The target was a DUF4259 domain-containing protein from Primorskyibacter.

Target sequence: MGAWGIGIFDNDDAADFLGEYEAGGVGAVIEAFEDVIASASAGYVDADVGAIGLAAAEIVGTSLGQPSDDLGEDERNVIRLHEADVAGSADARGLAPRTVDVVVTDDGTSELYDMWTESDSLAEWLGVVNGLRERLNGGTL

Starting binder sequence: QPPKGYSTKLELQFQSLERQLAAAAGSGEAARLEAQYQQLEREYEAHRQEQKAHREQQRAERRQ

The two are predicted to dock like this:
Amino acid sequence: MGAWGIGIFDNDDAADFLGEYEAGGVGAVIEAFEDVIASASAGYVDADVGAIGLAAAEIVGTSLGQPSDDLGEDERNVIRLHEADVAGSADARGLAPRTVDVVVTDDGTSELYDMWTESDSLAEWLGVVNGLRERLNGGTL
Amino acid sequence: QPPKGYSTKLELQFQSLERQLAAAAGSGEAARLEAQYQQLEREYEAHRQEQKAHREQQRAERRQ
């Protein structure tokens, strides 16, 4: 059902993923990243997979102490449930930036990216996602 | 103000039915439109379950 805003959790796929994360912890985060990377290796990343990958990456960024200002209290409360495990996971920290880079690749392989190019909000959405990407680098450029 | 999201074909169908329901308030047509909205909700949920099943299938294939 599309996205109702430019935020990482402003879509049903990301919102449902919070439930998967609550139940599965860091394992759900890593699985989301692996889905994106495997889909990219197969040549096409579906929009649901991409949206879930960005949600998982935001969970990593928030767990590292760099939350987005756009997160609601309910999302932050759920993220806190496994925050230490996520922050302590080298796999999650390593896969998150790779996942973001895949989803925003402008080569026809990312359905989510293509859908945003059809909107008037691509630049604003990229601003949000690039902010996430910077936060995953620990606040460096 | 600039648009802040994007719409799928299914979202456009929901929006269209919502407008029709508002216009049909208090008429005999409202029950029919409500049934169509409920059917669209079922179709949306089925689509989401298919997407989830597809992700699970891809995961299983990677383990082989």
């Amino acid at each position: 059902m599309g996205a109702w805003g430019i935020g990482i959790f402003d879509n049903d796929d990301a919102a449902d993923f919070l439930g998967e994360y609550e139940a599965g912890g860091v394992g759900a985060v890593i699985e989301a990243f692996e889905d994106v990377i495997a889909s990219a290796s197969a040549g096409y990343v579906d929009a649901d997979v991409g949206a879930i990958g960005l949600a998982a990456a935001e969970i990593v960024g928030t767990s590292l102490g760099q939350p987005s200002d756009d997160l609601g209290e309910d999302e932050r409360n759920v993220i806190r449930l496994h925050e230490a495990d996520v922050a302590g996971s080298a796999d999650a920290r390593g896969l998150a930036p790779r996942t973001v880079d895949v989803v925003v690749t402008d080569d026809g392989t990312s359905e989510l990216y293509d859908m945003w190019t059809e909107s008037d909000s691509l630049a604003e959405w990229l601003g949000v996602v690039n902010g996430l990407r910077e936060r995953l680098n620990g606040g460096t450029l | 103000q600039p648009p802040k999201g994007y719409s799928t074909k299914l979202e456009l169908q929901f929006q269209s039915l919502e407008r029709q329901l508002a216009a049909a308030a208090g008429s005999g047509e409202a029950a029919r439109l409500e049934a169509q909205y409920q059917q669209l909700e079922r179709e949306y949920e089925a689509h989401r379950q298919e997407q989830k099943a597809h992700r699970e299938q891809q995961r299983a294939e990677r383990r082989q």

Every structure and binding outcome here was predicted by computer, and none was measured.

The first trial changed the binder's glutamine 49 to alanine, and the predicted interaction was undisturbed by the swap. Neither side chain, on the second helix, kept in touch with the target. A salt bridge between binder Lys52 and target Glu20 disappeared at no apparent cost. With nothing gained, the starting design remained the parent, the best design so far.

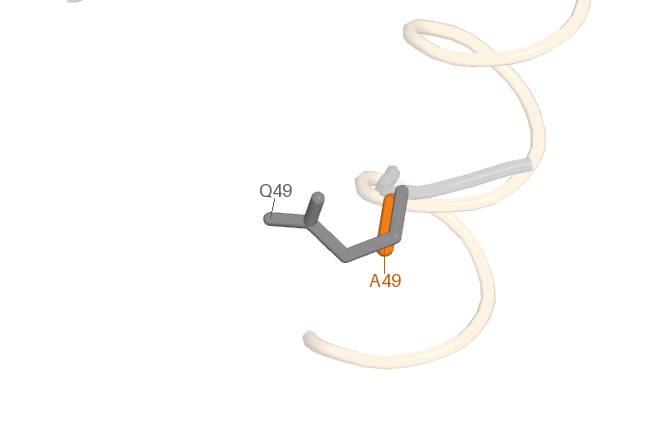
Glutamine 49 to alanine, with the old side chain gray and the new one orange; target residues, blue in these close-ups, are too distant to be drawn here. Throughout, dashed lines are the polar contacts of just the one model drawn; only those that persist from model to model count as bonds in the text.

The second trial changed proline 3 to isoleucine, threonine 8 to leucine and phenylalanine 14 to isoleucine. Together, the substitutions enhanced predicted affinity, and all were carried forward. The binder shifted on the target. On the first helix, Thr8 had rested against target Met1, whereas Leu8 lay against Glu111, Asp114 and Met115 and made a backbone hydrogen bond to Glu111. Neither isoleucine held a contact, although Phe14 had touched Met1. Binder Gly5 and Tyr6 gained backbone hydrogen bonds to target Tyr44 and Glu111, respectively, while a few second-helix contacts were lost. The new seating may explain the gain, but no single swap could be credited.

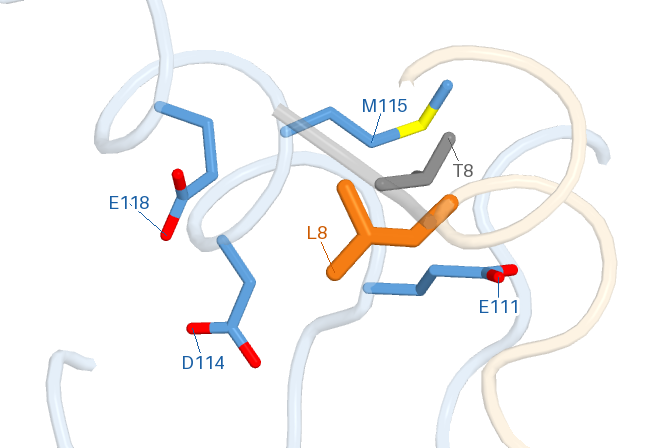
Threonine 8 to leucine near target Glu111, Asp114, Met115 and Glu118, with the old binder laid onto the new pose.

The third trial, glutamine 51 to tyrosine, seemed to hurt predicted binding badly and was dropped. From the second helix, Gln51 had lain against target Asp48 and hydrogen-bonded to it. With tyrosine, the binder could not be placed reliably, so there were no new contacts to read. Perhaps a rigid ring fitted poorly where a flexible polar chain had served.

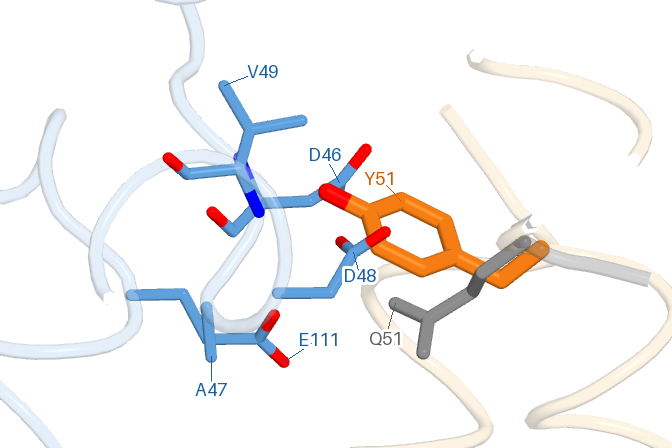
Glutamine 51 to tyrosine, laid onto the parent's pose near target Asp46, Asp48 and Val49.

In the fourth trial, we come to arginine 48 to leucine, after which predicted binding deteriorated sharply. Binder Arg48 had touched target Asp12 and formed salt bridges with Asp13 and Asp16. The variant had no trustworthy docked structure and was discarded. A greasy, uncharged side chain was presumably a poor partner for that cluster of carboxylates.

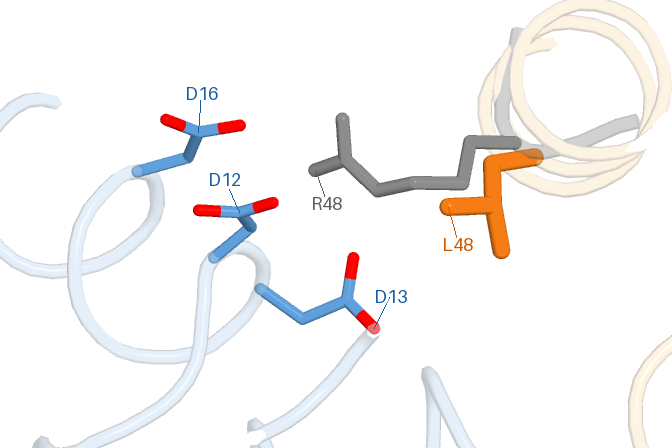
Arginine 48 to leucine, laid onto the parent's pose beside target Asp12, Asp13 and Asp16.

The fifth trial changed arginine 55 to tyrosine, and the swap severely undermined the modelled interaction. Arg55 had done two jobs, pairing its charge with target Asp48 while lying against hydrophobic Val49 and Ile52. Tyrosine could offer a nonpolar surface but no positive charge, which may be why the binding arrangement became uncertain. The parent kept its arginine.

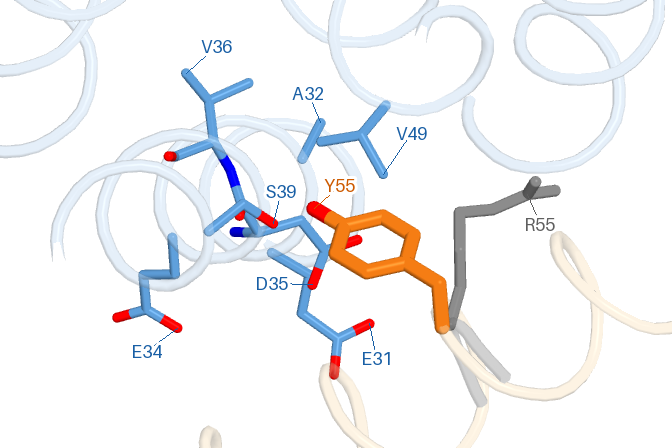
Arginine 55 to tyrosine, laid onto the parent's pose near target Glu31, Asp35 and Val49.

The sixth trial changed tyrosine 6 to glutamine and glutamate 11 to phenylalanine. The pair enhanced predicted affinity and gave us a new parent. Position 6 kept its backbone hydrogen bond to target Glu111. Glu11 had only grazed target Met1, Gly2 and Met115, but Phe11 settled against Trp4 and Met115. Binder Tyr44 also gained a hydrogen bond to Trp4, while Gly5 lost its bond to the target. Trading a charge for a ring beside hydrophobic residues was a plausible source of the gain, though the swaps were never separated.

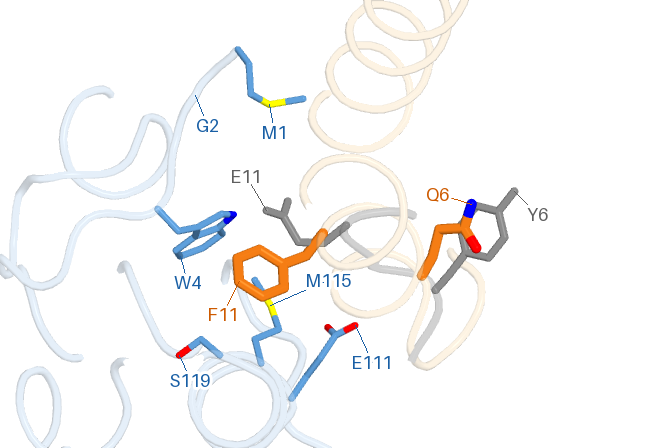
Glutamate 11 to phenylalanine and tyrosine 6 to glutamine, with target Trp4, Glu111 and Met115.

The seventh trial, isoleucine 14 to phenylalanine, seemed to help predicted binding and was carried forward. Notice that it restored the starting residue in a changed setting. Ile14 had made no lasting contact, whereas Phe14 now reached target Ala3 and Trp4, and binder Tyr44 traded its hydrogen bond to Trp4 for close packing. This swap came alone, so the credit was its own. The longer, flat side chain probably helped complete an aromatic cluster around the tryptophan.

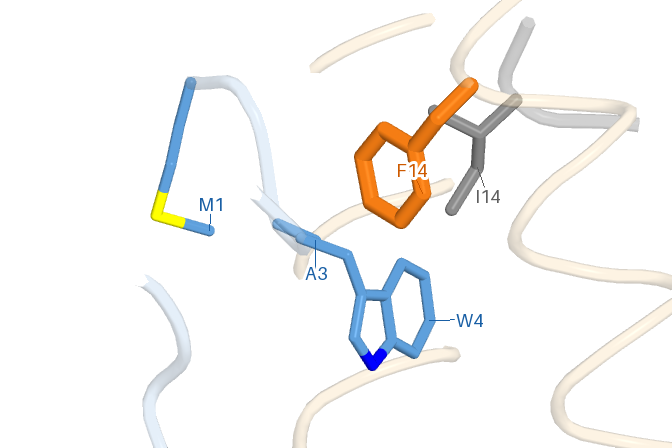
Isoleucine 14 to phenylalanine, beside target Met1, Ala3 and Trp4.

The eighth trial changed glutamate 41 to valine, arginine 55 to isoleucine and arginine 62 to tyrosine. Predicted binding deteriorated steeply, and the parent stood. Position 41 lost only a glancing touch on target Met1. Ile55 still met Val49 but gave up Ile52 and the salt bridge to Asp48, while Tyr62 lost the arginine's hold on Glu34 and Asp35. A new salt bridge from binder Lys52 to target Asp16 did not compensate. Removing two positive charges from an acidic surface was the likely problem, though the blame could not be divided.

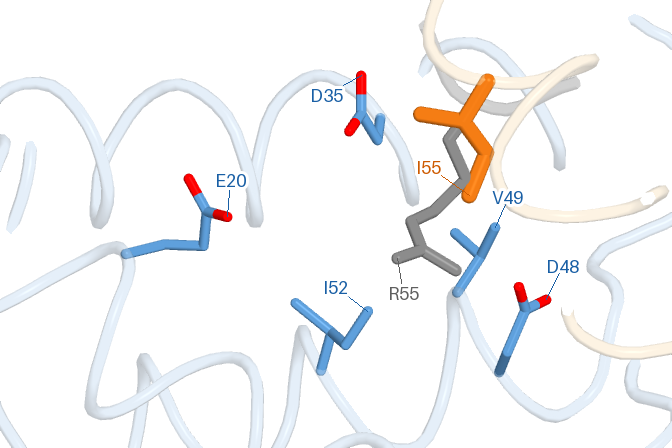
Arginine 55 to isoleucine, with target Asp35, Asp48, Val49 and Ile52.

The ninth trial changed glutamate 18 to asparagine, which left the predicted interaction essentially undisturbed. Glu18, on the first helix, had only brushed target Met1 and Gly2, and Asn18 brushed Met1. The negative charge apparently mattered little at this fringe, and the swap was not kept.

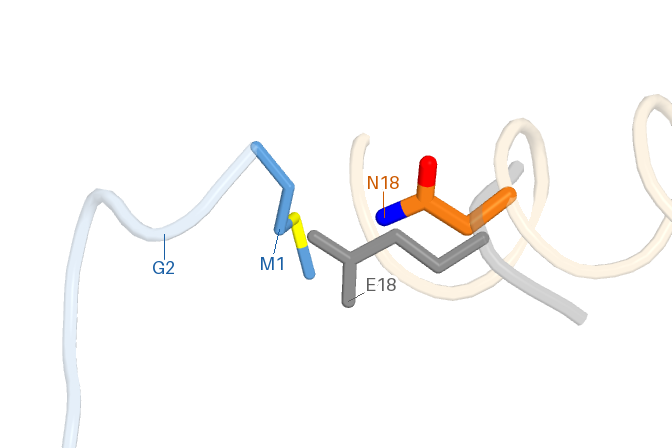
Glutamate 18 to asparagine, near target Met1 and Gly2.

The tenth trial changed leucine 8 to lysine and leucine 10 to phenylalanine. These substitutions were neutral for predicted affinity, so the parent stayed. Lys8 kept the backbone bond to target Glu111 and the contacts with Asp114 and Met115, and added a salt bridge to Glu118. Phe10 lost the leucine's faint touch on Trp4. Binder Phe11, Phe14 and Tyr44 also came off Trp4, with Phe14 meeting Met1 instead. Gains and losses may have cancelled, or those tryptophan contacts may have been replaceable.

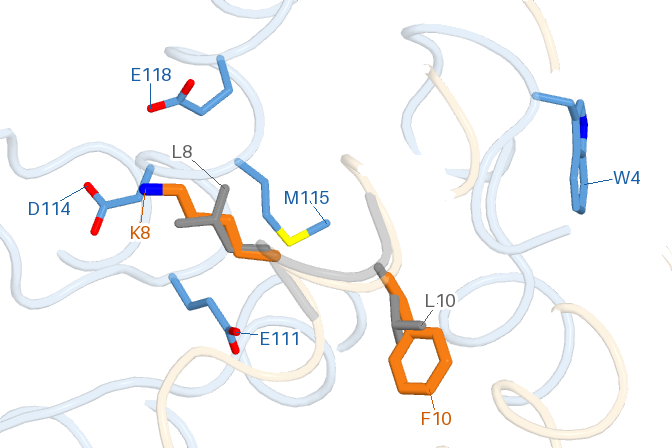
Leucine 8 to lysine and leucine 10 to phenylalanine, with target Trp4, Glu111, Met115 and Glu118.

The eleventh trial, tyrosine 37 to alanine with arginine 48 to lysine, seemed not to matter for predicted binding and was not adopted. Ala37 lost the tyrosine's contact and hydrogen bond with target Met1, although binder Glu18 moved against that residue. Lys48 only skimmed target Asp12 and Asp13, without the arginine's salt bridges. Recall how badly leucine had fared here, in an earlier parent. The comparison suggested that a positive charge near the aspartates mattered more than those particular bridges.

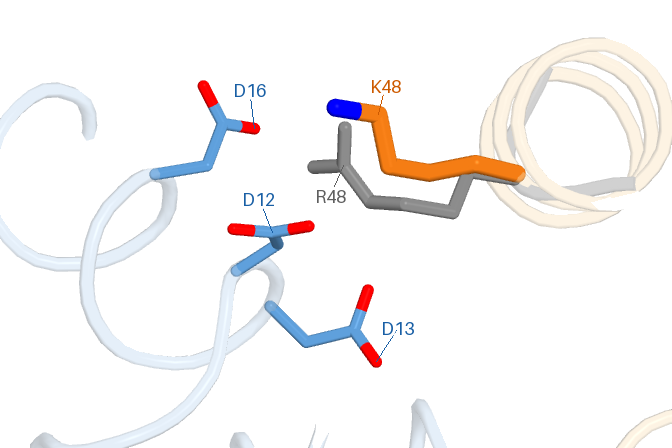
Arginine 48 to lysine, facing target Asp12, Asp13 and Asp16.

The twelfth trial changed glutamate 18 to phenylalanine, and predicted binding deteriorated. The ring pressed against target Met1 and Gly2, which the glutamate had scarcely reached. So the variant made more contact and still fell behind the parent, a result the contacts did not explain.

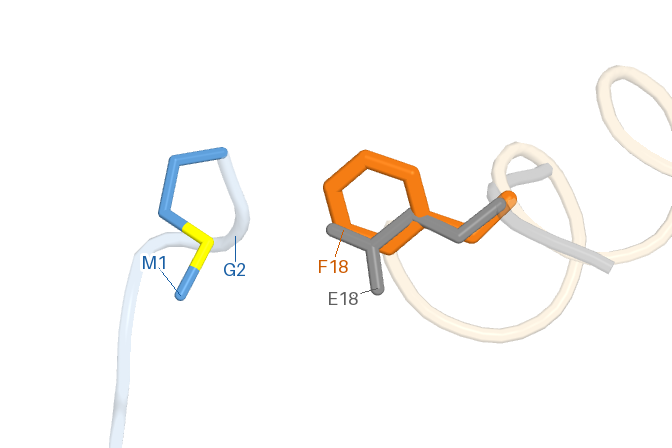
Glutamate 18 to phenylalanine, beside target Met1 and Gly2.

The thirteenth trial changed glycine 5 to leucine, glutamine 6 to asparagine and leucine 10 to alanine. The modelled interaction was heavily undermined, and all were rejected. The binder shifted, Leu5 and Ala10 sat clear of the target, and binder positions 6, 7 and 8 lost their backbone hydrogen bonds to target Glu111. Binder Lys4 also left target Tyr44, while Phe14 picked up Met1. Glycine allows backbone shapes that leucine resists, so its loss may have disturbed the entry to the first helix, but it was not tested alone.

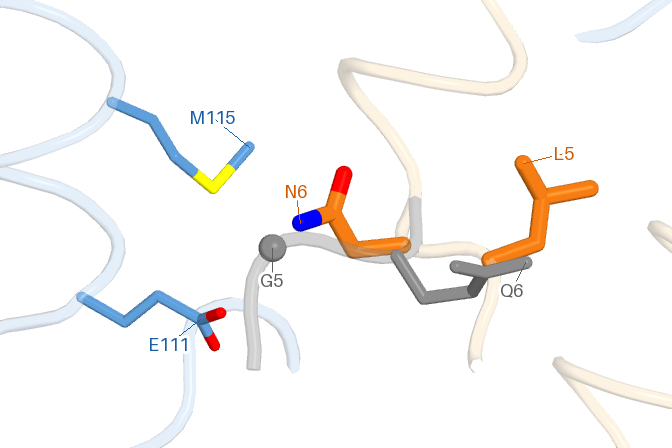
Glycine 5 to leucine and glutamine 6 to asparagine near target Glu111 and Met115, with the old binder laid onto the new pose.

The fourteenth trial changed glutamate 18 to alanine and arginine 62 to glutamate. These substitutions greatly reduced predicted affinity and were discarded. Ala18 lost only marginal contacts, but Glu62 abandoned target Glu34 and Asp35, salt bridge included. Binder Arg59 also loosened against Asp35, and Phe14 left Trp4. Placing a negative charge opposite two acids was the natural suspect, although the alanine could have contributed.

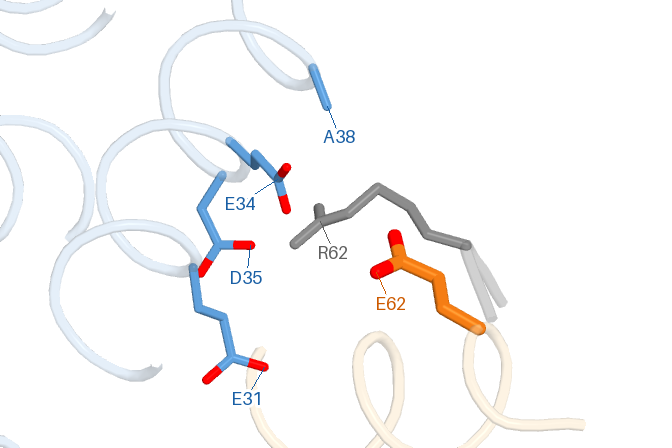
Arginine 62 to glutamate, with target Glu31, Glu34, Asp35 and Ala38.

The fifteenth trial, glutamine 51 to arginine, seemed to make little difference to predicted binding, and the parent was retained. The hydrogen bond to target Asp48 gave way to salt bridges with both Asp46 and Asp48. Exposed ion pairs often gain little once the cost of displacing water is paid. Since arginine was tolerated where tyrosine had not been, this position appeared to prefer a flexible polar chain.

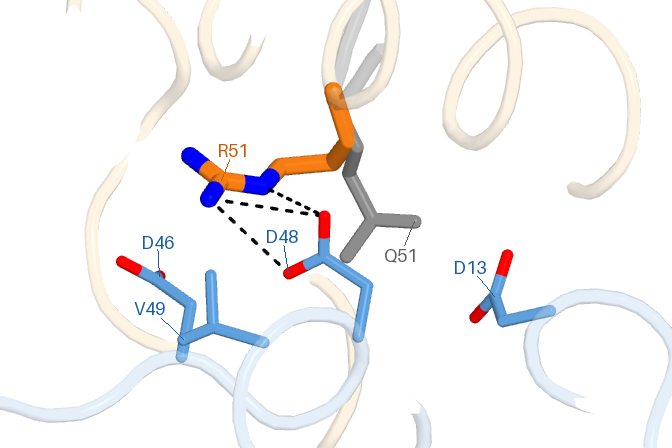
Glutamine 51 to arginine, near target Asp13, Asp46, Asp48 and Val49.

The sixteenth trial changed leucine 8 to lysine on its own, and predicted binding remained comparable. Lys8 preserved the backbone bond to target Glu111 and the contact with Met115, exchanging the leucine's packing against Glu111 and Asp114 for a salt bridge with Glu118. It looked like an even trade, and leucine stayed. The Trp4 contacts survived, hinting that Phe10 had been involved in their loss in the tenth trial.

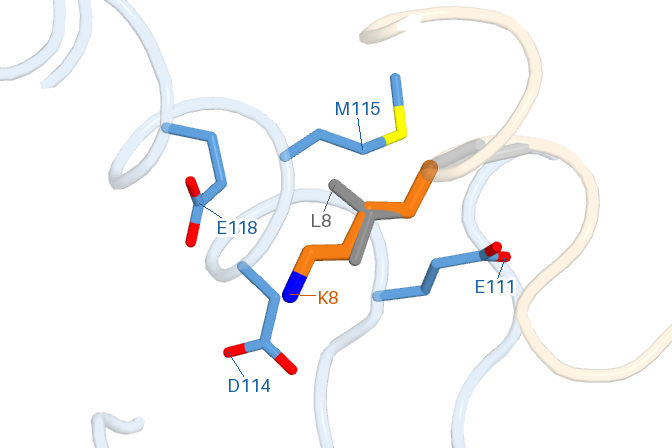
Leucine 8 to lysine, with target Glu111, Asp114, Met115 and Glu118.

The seventeenth trial changed glutamate 18 to tyrosine, and the swap undermined the predicted interaction, so it was dropped. Tyr18 did not keep even the glutamate's light touch on target Met1 and Gly2. Both aromatic residues had now done worse here, one with contacts and one without, whereas asparagine was tolerated. Ring bulk may have been unwelcome, though the contacts did not show why.

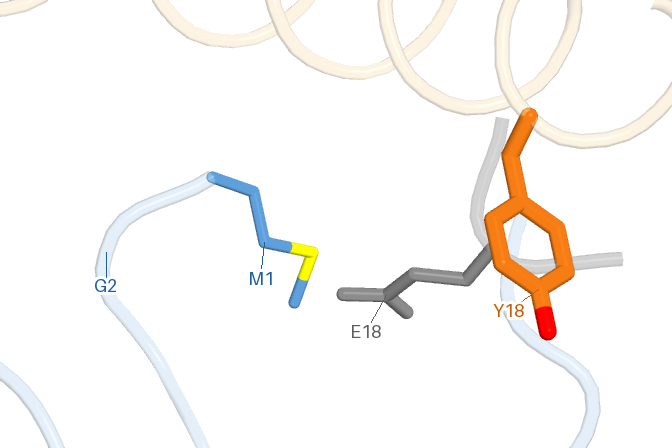
Glutamate 18 to tyrosine, near target Met1 and Gly2.

The eighteenth trial changed tyrosine 37 to methionine, glutamate 41 to arginine and arginine 59 to lysine. The substitutions sharply reduced predicted affinity, leaving no dependable model of the complex, and were rejected. In the parent, Tyr37 had hydrogen-bonded to the backbone of target Met1, Glu41 had grazed Met1, and Arg59 had bridged Glu31 and Asp35. Tyr37 had been expendable in the eleventh trial, so suspicion fell more on the other swaps. Lysine may span two acids less well than arginine, but that remained untested in isolation.

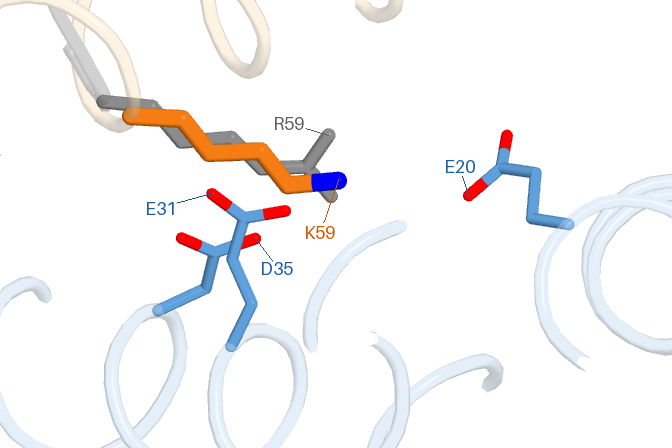
Arginine 59 to lysine, laid onto the parent's pose near target Glu20, Glu31 and Asp35.

The best design overall was therefore the parent from the seventh trial, with a confidently modelled interface and far better predicted binding than the start. It differed from the start by carrying Ile3, Gln6, Leu8 and Phe11.

Final binder sequence: QPIKGQSLKLFLQFQSLERQLAAAAGSGEAARLEAQYQQLEREYEAHRQEQKAHREQQRAERRQ

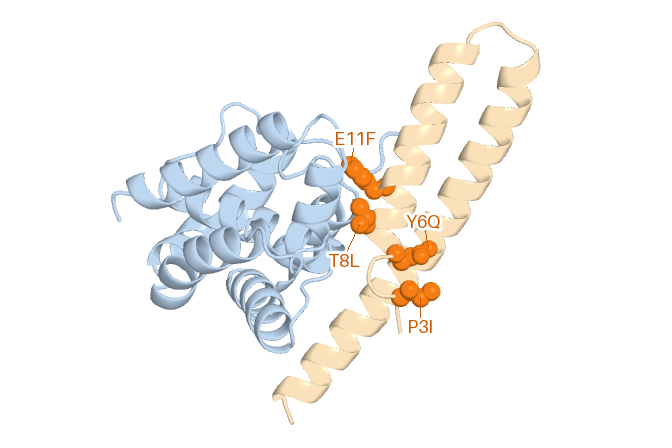
The final complex, with the target pale blue, the binder pale orange and the side chains that differ from the start as orange spheres.

So what did this target want? At one end of the interface, the predictions favored aromatic side chains: binder Phe11 against target Trp4, Met115, Trp116 and Ser119, and binder Phe14 and Tyr44 against Ala3 and Trp4. Beside them, they favored backbone hydrogen bonds from binder positions 6 to 8 to target Glu111, with Gly5 preserved and either leucine or lysine at position 8.

Along the second helix, the predictions favored positive charge facing the target's acids. That meant arginine, or apparently lysine, at binder position 48 near Asp12, Asp13 and Asp16, and a flexible polar residue at 51 against Asp48. The best design also kept Arg55 across Asp48, Val49 and Ile52, and Arg59, Arg62 and Arg63 along Glu31, Glu34 and Asp35, although those three were never changed singly.

The predictions disfavored rings at binder positions 18, 51 and 55, leucine at 48, and combinations that removed Arg59 or Arg62 or pulled the first helix off target Glu111. Extra contacts or salt bridges alone were no promise of better predicted binding.